# Fitting a minibinder to a helical face of HPr

The binder covers a mostly helical face of the phosphocarrier protein HPr from Sporomusaceae. Alanine, valine, isoleucine, leucine and methionine form a hydrophobic patch there, bordered by polar and charged side chains. The binder is a helical miniprotein of 83 residues. Every structure here is a prediction, and every statement about binding is computed from those structures rather than measured.

Target sequence: MIEQKITLTDAGGLHARPAALFVQLCKSFQCKVTVKLGEKQADAKSILSLMTLGAGNGAIITVCADGADEVQAMEKITSFFSENSH

Starting binder: SEERRRRALFFLLFARRVFERIERPGALSVEEIAEILEKAAELAPEDYRAIFRLIIEELRSLRVSSREFLRKFRRVIRIMARQ

Folding the sequences together gives this model.
Amino acid sequence: MIEQKITLTDAGGLHARPAALFVQLCKSFQCKVTVKLGEKQADAKSILSLMTLGAGNGAIITVCADGADEVQAMEKITSFFSENSH
Amino acid sequence: SEERRRRALFFLLFARRVFERIERPGALSVEEIAEILEKAAELAPEDYRAIFRLIIEELRSLRVSSREFLRKFRRVIRIMARQ
């Protein structure tokens, strides 16, 4: 299991289109992916679960990947949020 | 945009009413409901079509009970309305 803290720094948090793209990315991984915001957590492979976090711009989320491809998954997840920072 | 979010919320509220047919006697099947909502998703703003389709996919998978699905769906609508 590996964890990474990510700051949502652009005009979009994990809402609407970024959330849908993130879920689609996470569905491609074998590992379990969990997103935490404060006391809340969500399954990153479920749009309903993820959207309930309400993670807005400026939020610091913790992404957890646990499984066979966790390293590759985390690399792609980090890249996803880096590319959406523009 | 605020206009796109408001339009998407309108379609999600429509979807909620359709999803509530799952629990009624003589209700539409999950697949029948999903087909109705797929057509509605084509009318949603582009920014929200992917969300709509992912929600329908979860309905078809039914990894949780229909009651839990509806509870989460209602919570998502409530969150979007406050944004």

At the outset, the binder's helix 3 makes most of the contacts. Its Y48 and I51 rest on target A16, its L54 lies against target A20, V23, Q24 and I47, and its I55 also meets target I47. Binder E58 hydrogen-bonds to target S46 and the backbone of I47. From helix 4, V76 covers target L48 and M51, and M80 also reaches M51.

Each variant is made from the incumbent, the best design so far, and compared with it. All replacements are in the binder.

## Variant 1

D47→E + R63→K + F73→S + I79→E is computed to be unfavorable. In helix 3, binder D47 grazes target A16 and R17, while the longer glutamate brushes only R17. Position 79 in helix 4 now brings a charge near target M51 and T52, a plausible cost beside a hydrophobic patch. Positions 63 and 73 make no lasting contact, though losing the phenylalanine could loosen the binder's own fold. The starting design remains the incumbent.

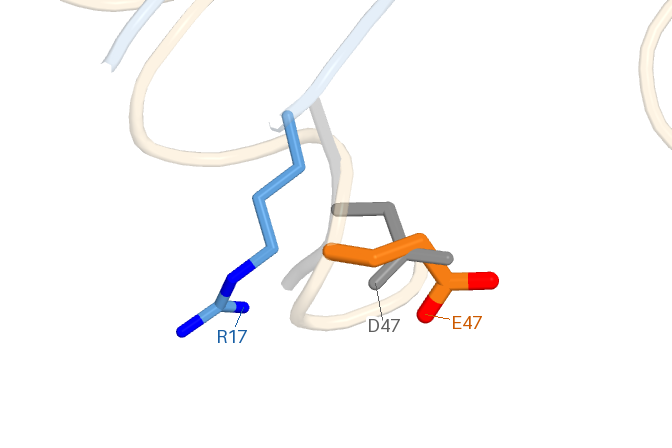
D47→E beside target R17, with the old side chain gray, the new one orange and target residues blue, as in all the close-ups. These views use one predicted model apiece and draw its polar contacts as dashes; the description keeps to bonds found in a majority of the models.

## Variant 2

With Y48→L + L54→Y + E57→D + F73→W, computed binding goes down sharply. The variant cannot be placed reliably on the target, so there are no new contacts to read. Binder Y48 had rested on target A16, and L54 had fitted among target A20, V23, Q24 and I47, where a rigid, hydroxyl-tipped ring may be hard to accommodate. Positions 57 and 73 had no stable contact. None of the replacements is kept.

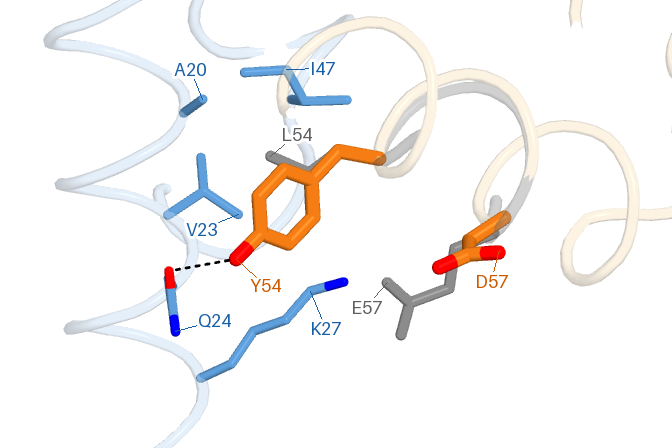
L54→Y and E57→D, shown with target A20, V23, Q24, K27 and I47.

## Variant 3

E57→P + E58→W, two neighbors in helix 3, is computed to be strongly unfavorable, and the binding mode becomes uncertain. Tryptophan cannot reproduce the way the E58 carboxylate accepts hydrogen bonds from target S46 and the I47 backbone. Proline may also distort the helix, so either replacement could be responsible. The incumbent stands.

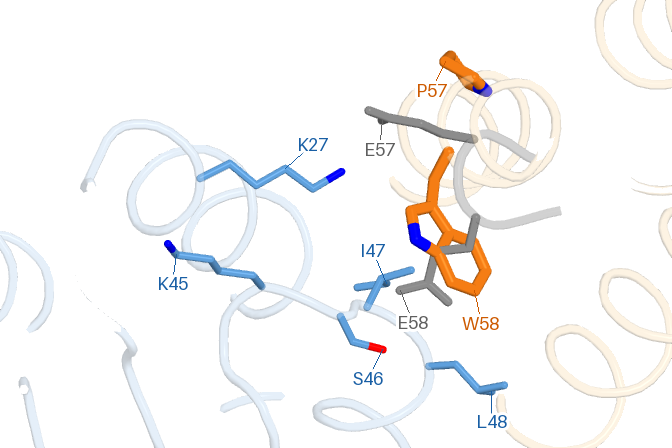
E58→W and E57→P near target K27, S46, I47 and L48.

## Variant 4

Computed binding goes down steeply with L54→H + E57→K + E58→Q + R75→L, and no dependable complex emerges. Histidine puts a polar ring where leucine met target A20, V23 and I47. Glutamine keeps the shape of E58 but drops its charge, which probably weakens the bonding around target S46. Binder E57 and R75 had no regular partners. The causes cannot be separated, and the variant is set aside.

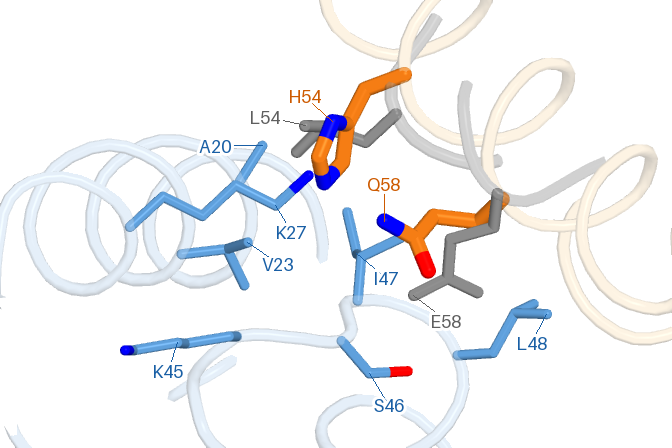
E58→Q and L54→H, with target A20, V23, S46, I47 and L48 among the residues drawn.

## Variant 5

A15→L + I55→M + R63→K + V76→I is computed to be favorable. In helix 4, the extra carbon of isoleucine lets position 76 reach target T52 while still covering L48 and M51. In helix 3, the flexible methionine lies against target L48, whereas I55 had met target I47. Binder positions 15 and 63 stay clear of the target. Fuller coverage of the hydrophobic patch is a reasonable explanation, though no single replacement is isolated. All four enter the new incumbent.

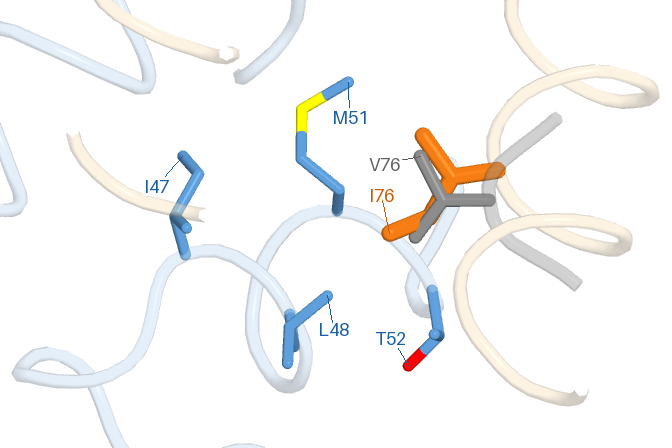
V76→I against target I47, L48, M51 and T52.

## Variant 6

For E58→V + I76→A + I79→E + Q83→H, computed binding goes down a long way, leaving no trustworthy placement. Valine has no means of hydrogen-bonding to target S46. Alanine strips away most of the side chain that covered target L48, M51 and T52, and glutamate replaces the isoleucine that now rests on T52. Binder Q83 had only skimmed target H15. Polar and hydrophobic contacts are probably disrupted together, and nothing carries forward.

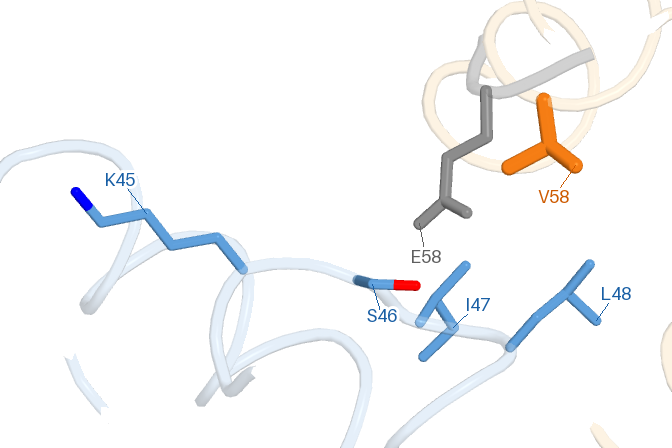
E58→V beside target K45, S46, I47 and L48.

## Variant 7

The set E46→M + L54→V + E57→Y + E58→A, all in the binder's helix 3, is computed to be highly unfavorable. Again the docking is unresolved. In this incumbent E57 forms a salt bridge with target K27, which tyrosine cannot do. Alanine removes the carboxylate that engaged target S46, and valine may be too short to fill the site of L54. Binder E46 had no consistent contact. The incumbent is unchanged.

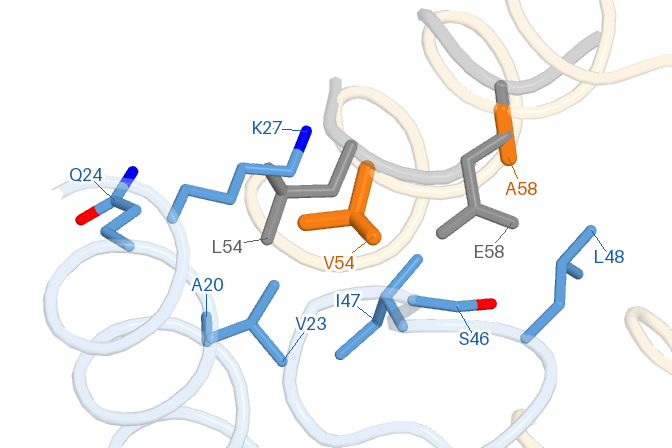
L54→V and E58→A with target A20, V23, Q24, S46 and I47, the variant superimposed on the earlier design's pose.

## Variant 8

With A8→E + A50→P, computed binding goes up. Binder A8 in helix 1 had no partner, but the glutamate hydrogen-bonds to target H15. Proline in helix 3 lightly touches target Q24 as well as A20, which the alanine already grazed.

Other contacts shift too. Binder F11 settles onto target A16, binder D47 exchanges a backbone hydrogen bond with target R17 for a salt bridge, and binder I51 leaves target I47 and M51. This suggests a small reseating of the binder, which either replacement might cause. The pair is carried into the new incumbent.

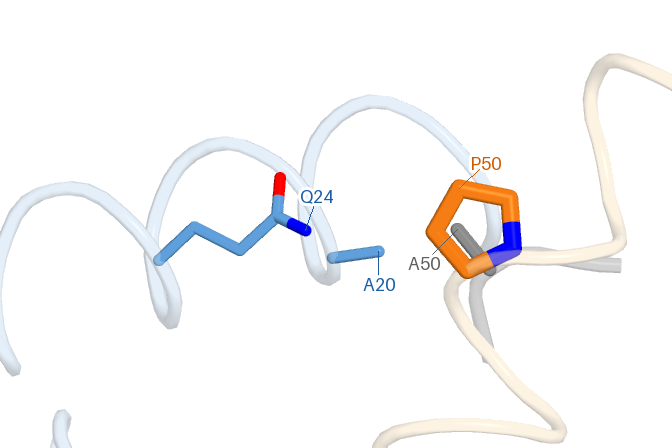
A50→P next to target A20 and Q24.

## Variant 9

E8→T + R53→D is computed to be unfavorable. The shorter threonine loses the hydrogen bond to target H15, while position 53 in helix 3 has no lasting contact before or after. Binder F11 leaves target A16, and binder D47 reverts from its salt bridge with R17 to the backbone hydrogen bond. Binder I51 regains target M51 and Q83 meets H15, evidently without compensating. This partial return to the older arrangement hints that E8 helps hold the newer one, though the charge reversal at 53 may contribute. The incumbent stays.

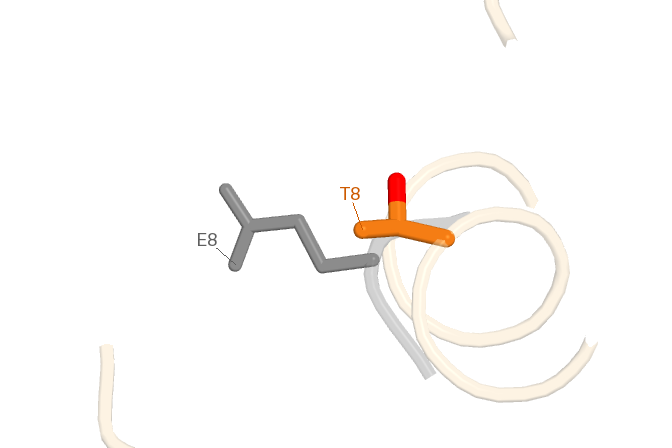
E8→T with the old binder superimposed on the new pose and no target residue near enough to draw.

## Variant 10

Computed binding goes down heavily for R4→L + F11→T + E58→K + R75→A, and the model cannot settle on a complex. In helix 1, leucine cannot keep the salt bridge from R4 to target D10, and threonine removes the ring lying on target A16. Alanine shortens the side chain that met target T52. Lysine puts a hydrogen-bond donor where target S46 and the backbone of I47 and L48 had engaged an acceptor. The variant is dropped.

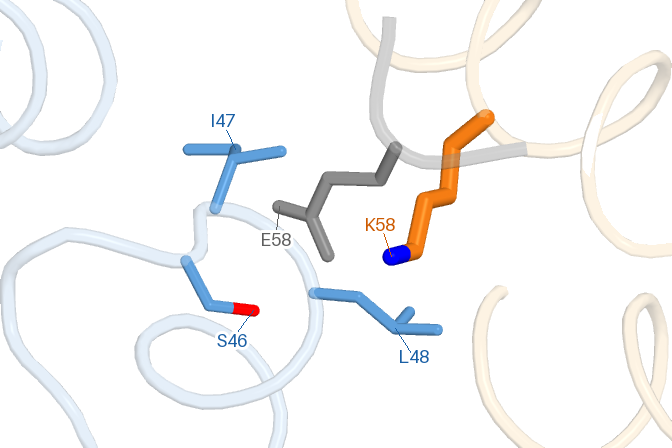
E58→K at target S46, I47 and L48.

## Variant 11

E8→D + I51→V + R53→S + K72→A sends computed binding down. Aspartate keeps the charge at position 8 but loses target H15, so reach seems to matter. As in variant 9, the F11 contact with target A16 and the D47 salt bridge with target R17 disappear. The smaller residues at binder positions 51 and 72 still meet target A16 and L48, respectively, and position 53 remains out of contact. Binder P50 moves closer to target A20, while I76 loses T52. The incumbent holds.

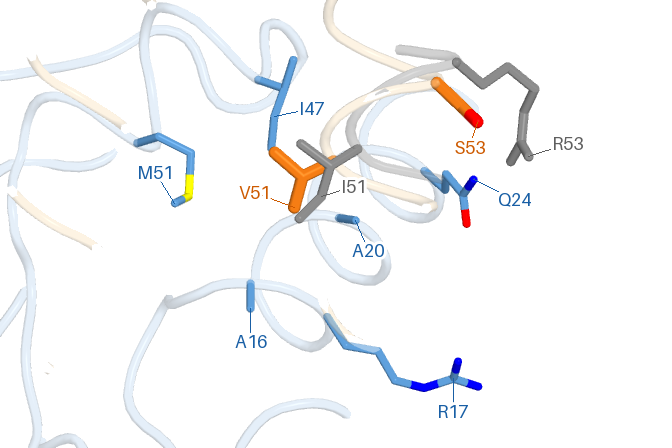
I51→V and R53→S, with target A16, R17, A20, I47 and M51 among the residues shown.

## Variant 12

S66→A + F73→L is computed to be favorable. Neither helix 4 position has a persistent contact with the target, before or after. The new contact is elsewhere, between binder V64 in the preceding loop and target L48. Alanine suits a helix better than serine, and leucine may let helix 4 sit differently, but the contacts do not establish the cause. This variant becomes the incumbent.

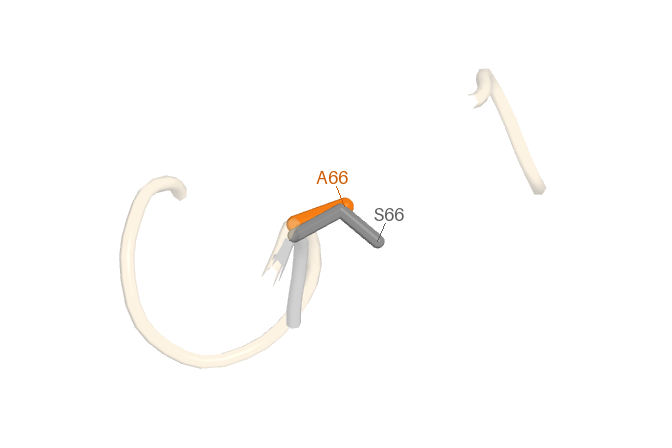
S66→A, with no target residue close enough to be drawn.

## Variant 13

I51→V + K72→A makes computed binding go down substantially. The replaced residues themselves offer little explanation: valine keeps target A16 and adds I47, and alanine sits more closely on target L48 than the lysine did.

Elsewhere, binder E58 loses its hydrogen bond to the target L48 backbone, I76 loses T52, and D47 trades packing against target R17 for a backbone hydrogen bond. Binder M55 and E58 both gain contact with target I47. The smaller side chains may let the binder slip into a poorer position. This pair was also part of variant 11, and again it is not kept.

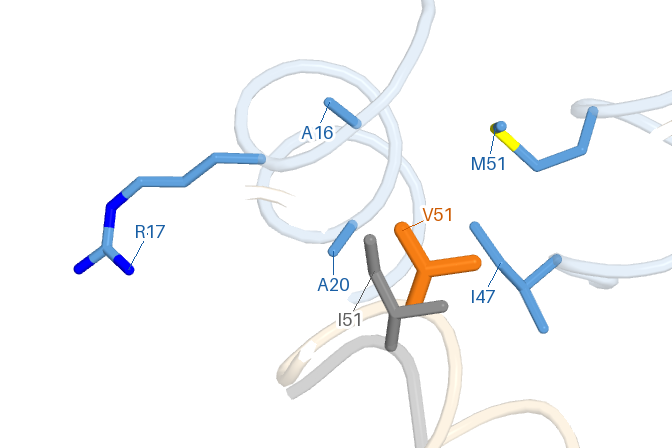
I51→V among target A16, R17, A20, I47 and M51.

## Variant 14

The combination D47→F + R75→Y + M80→I + Q83→F is computed to be very unfavorable. Binder F47 covers target A16 and R17 but has no charge to complement the arginine. Y75 keeps target T52 and removes a positive charge near target K40, while I80 loses the methionine's faint touch on target M51. At the binder's terminus, phenylalanine gives up the hydrogen bonds from Q83 to target H15 and the G54 backbone.

The E58 bond to the target L48 backbone also goes, as do the contacts of V64 with L48 and I76 with T52. Aromatic bulk apparently cannot make up for these losses, and the incumbent is retained.

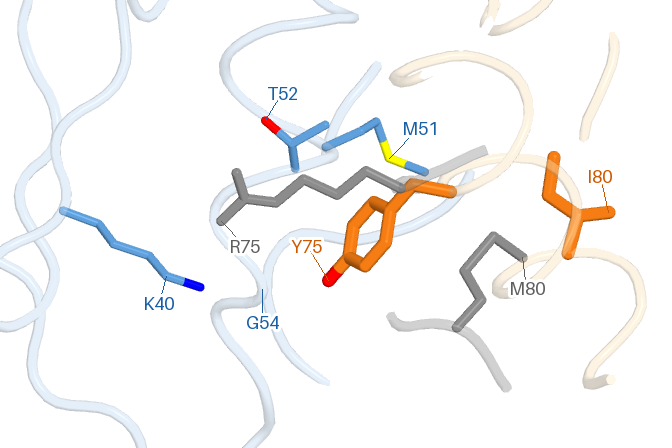
R75→Y and M80→I near target K40, M51, T52 and G54.

## Variant 15

With E57→R + E58→D, computed binding goes down. Aspartate preserves the hydrogen bonds to target S46 and the backbone of I47 and L48. Arginine still lies against target K27, but turns a salt bridge into a meeting of positive charges. That repulsion is the likelier cost, although the shorter acid is not tested alone. New contacts from binder M55 to target I47 and from I79 to target G54 do not offset the loss, so the incumbent stays.

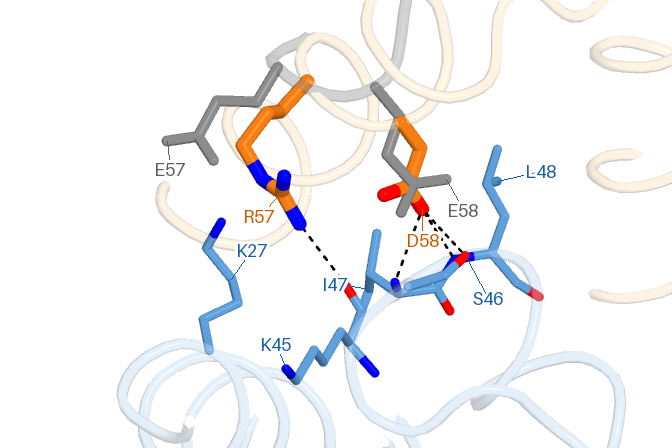
E58→D and E57→R beside target K27, S46, I47 and L48.

## Variant 16

E58→R + R75→I is computed to be strongly unfavorable, with no reliable binding mode. Isoleucine removes the positive charge near target K40 and shortens the side chain that reached T52. Arginine at 58 cannot accept the hydrogen bonds offered around target S46. Every variant lacking an acid at 58 loses its defined placement, which points to this position, although each also carries other replacements. Neither change is adopted.

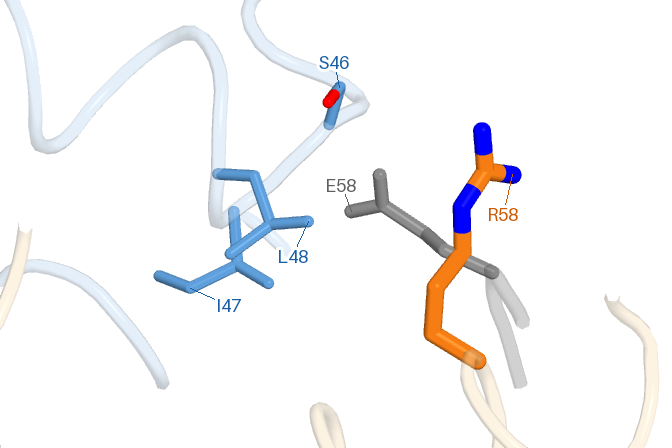
E58→R facing target S46, I47 and L48.

## The resulting design

The best design is variant 12, which carries A8→E + A15→L + A50→P + I55→M + R63→K + S66→A + F73→L + V76→I. Its computed binding is far better than that of the starting design, and its interface is predicted with confidence.

Final binder: SEERRRRELFFLLFLRRVFERIERPGALSVEEIAEILEKAAELAPEDYRPIFRLMIEELRSLKVSAREFLRKLRRIIRIMARQ

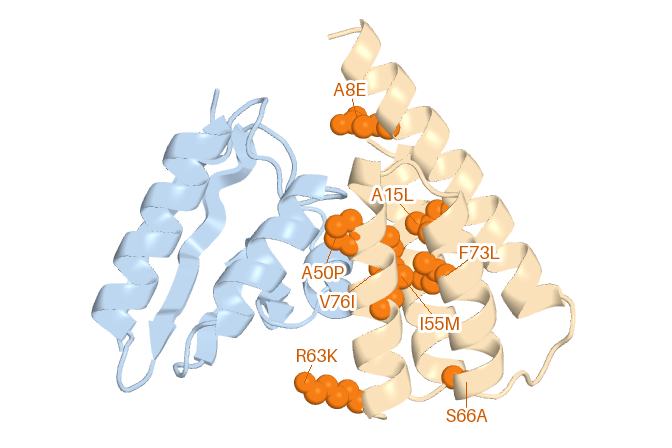
The whole final complex, with the target pale blue, the binder pale orange and the side chains that differ from the start as orange spheres.

## What this target wants

The predictions favor a carboxylate at binder position 58, engaging target S46 and the backbone of I47 and L48. Glutamate is the best supported, although aspartate makes the same bonds. A second acid at 57 complements target K27.

Beside these, the predictions favor well-fitted hydrophobic side chains. Binder L54 sits against target A20, V23 and I47; M55, V64 and F69 gather around target L48; I76 spans target L48, M51 and T52; and I79 adds to the cover on T52. Binder F11, Y48 and I51 surround target A16.

At the rim, the favored design has binder D47 against target R17, R4 bonded to the target D10 backbone, and Q83 bonded to target H15 and the G54 backbone. E8 arrives with an improvement, but its own bond to H15 is not among the final contacts.

The predictions argue against losing the acid at binder position 58, placing a positive charge opposite target K27, replacing L54 with a ring or a shorter side chain, putting glutamate at 79, or trimming I51 and K72 together. Because every variant combines replacements, these preferences are inferences from recurring patterns and modelled contacts.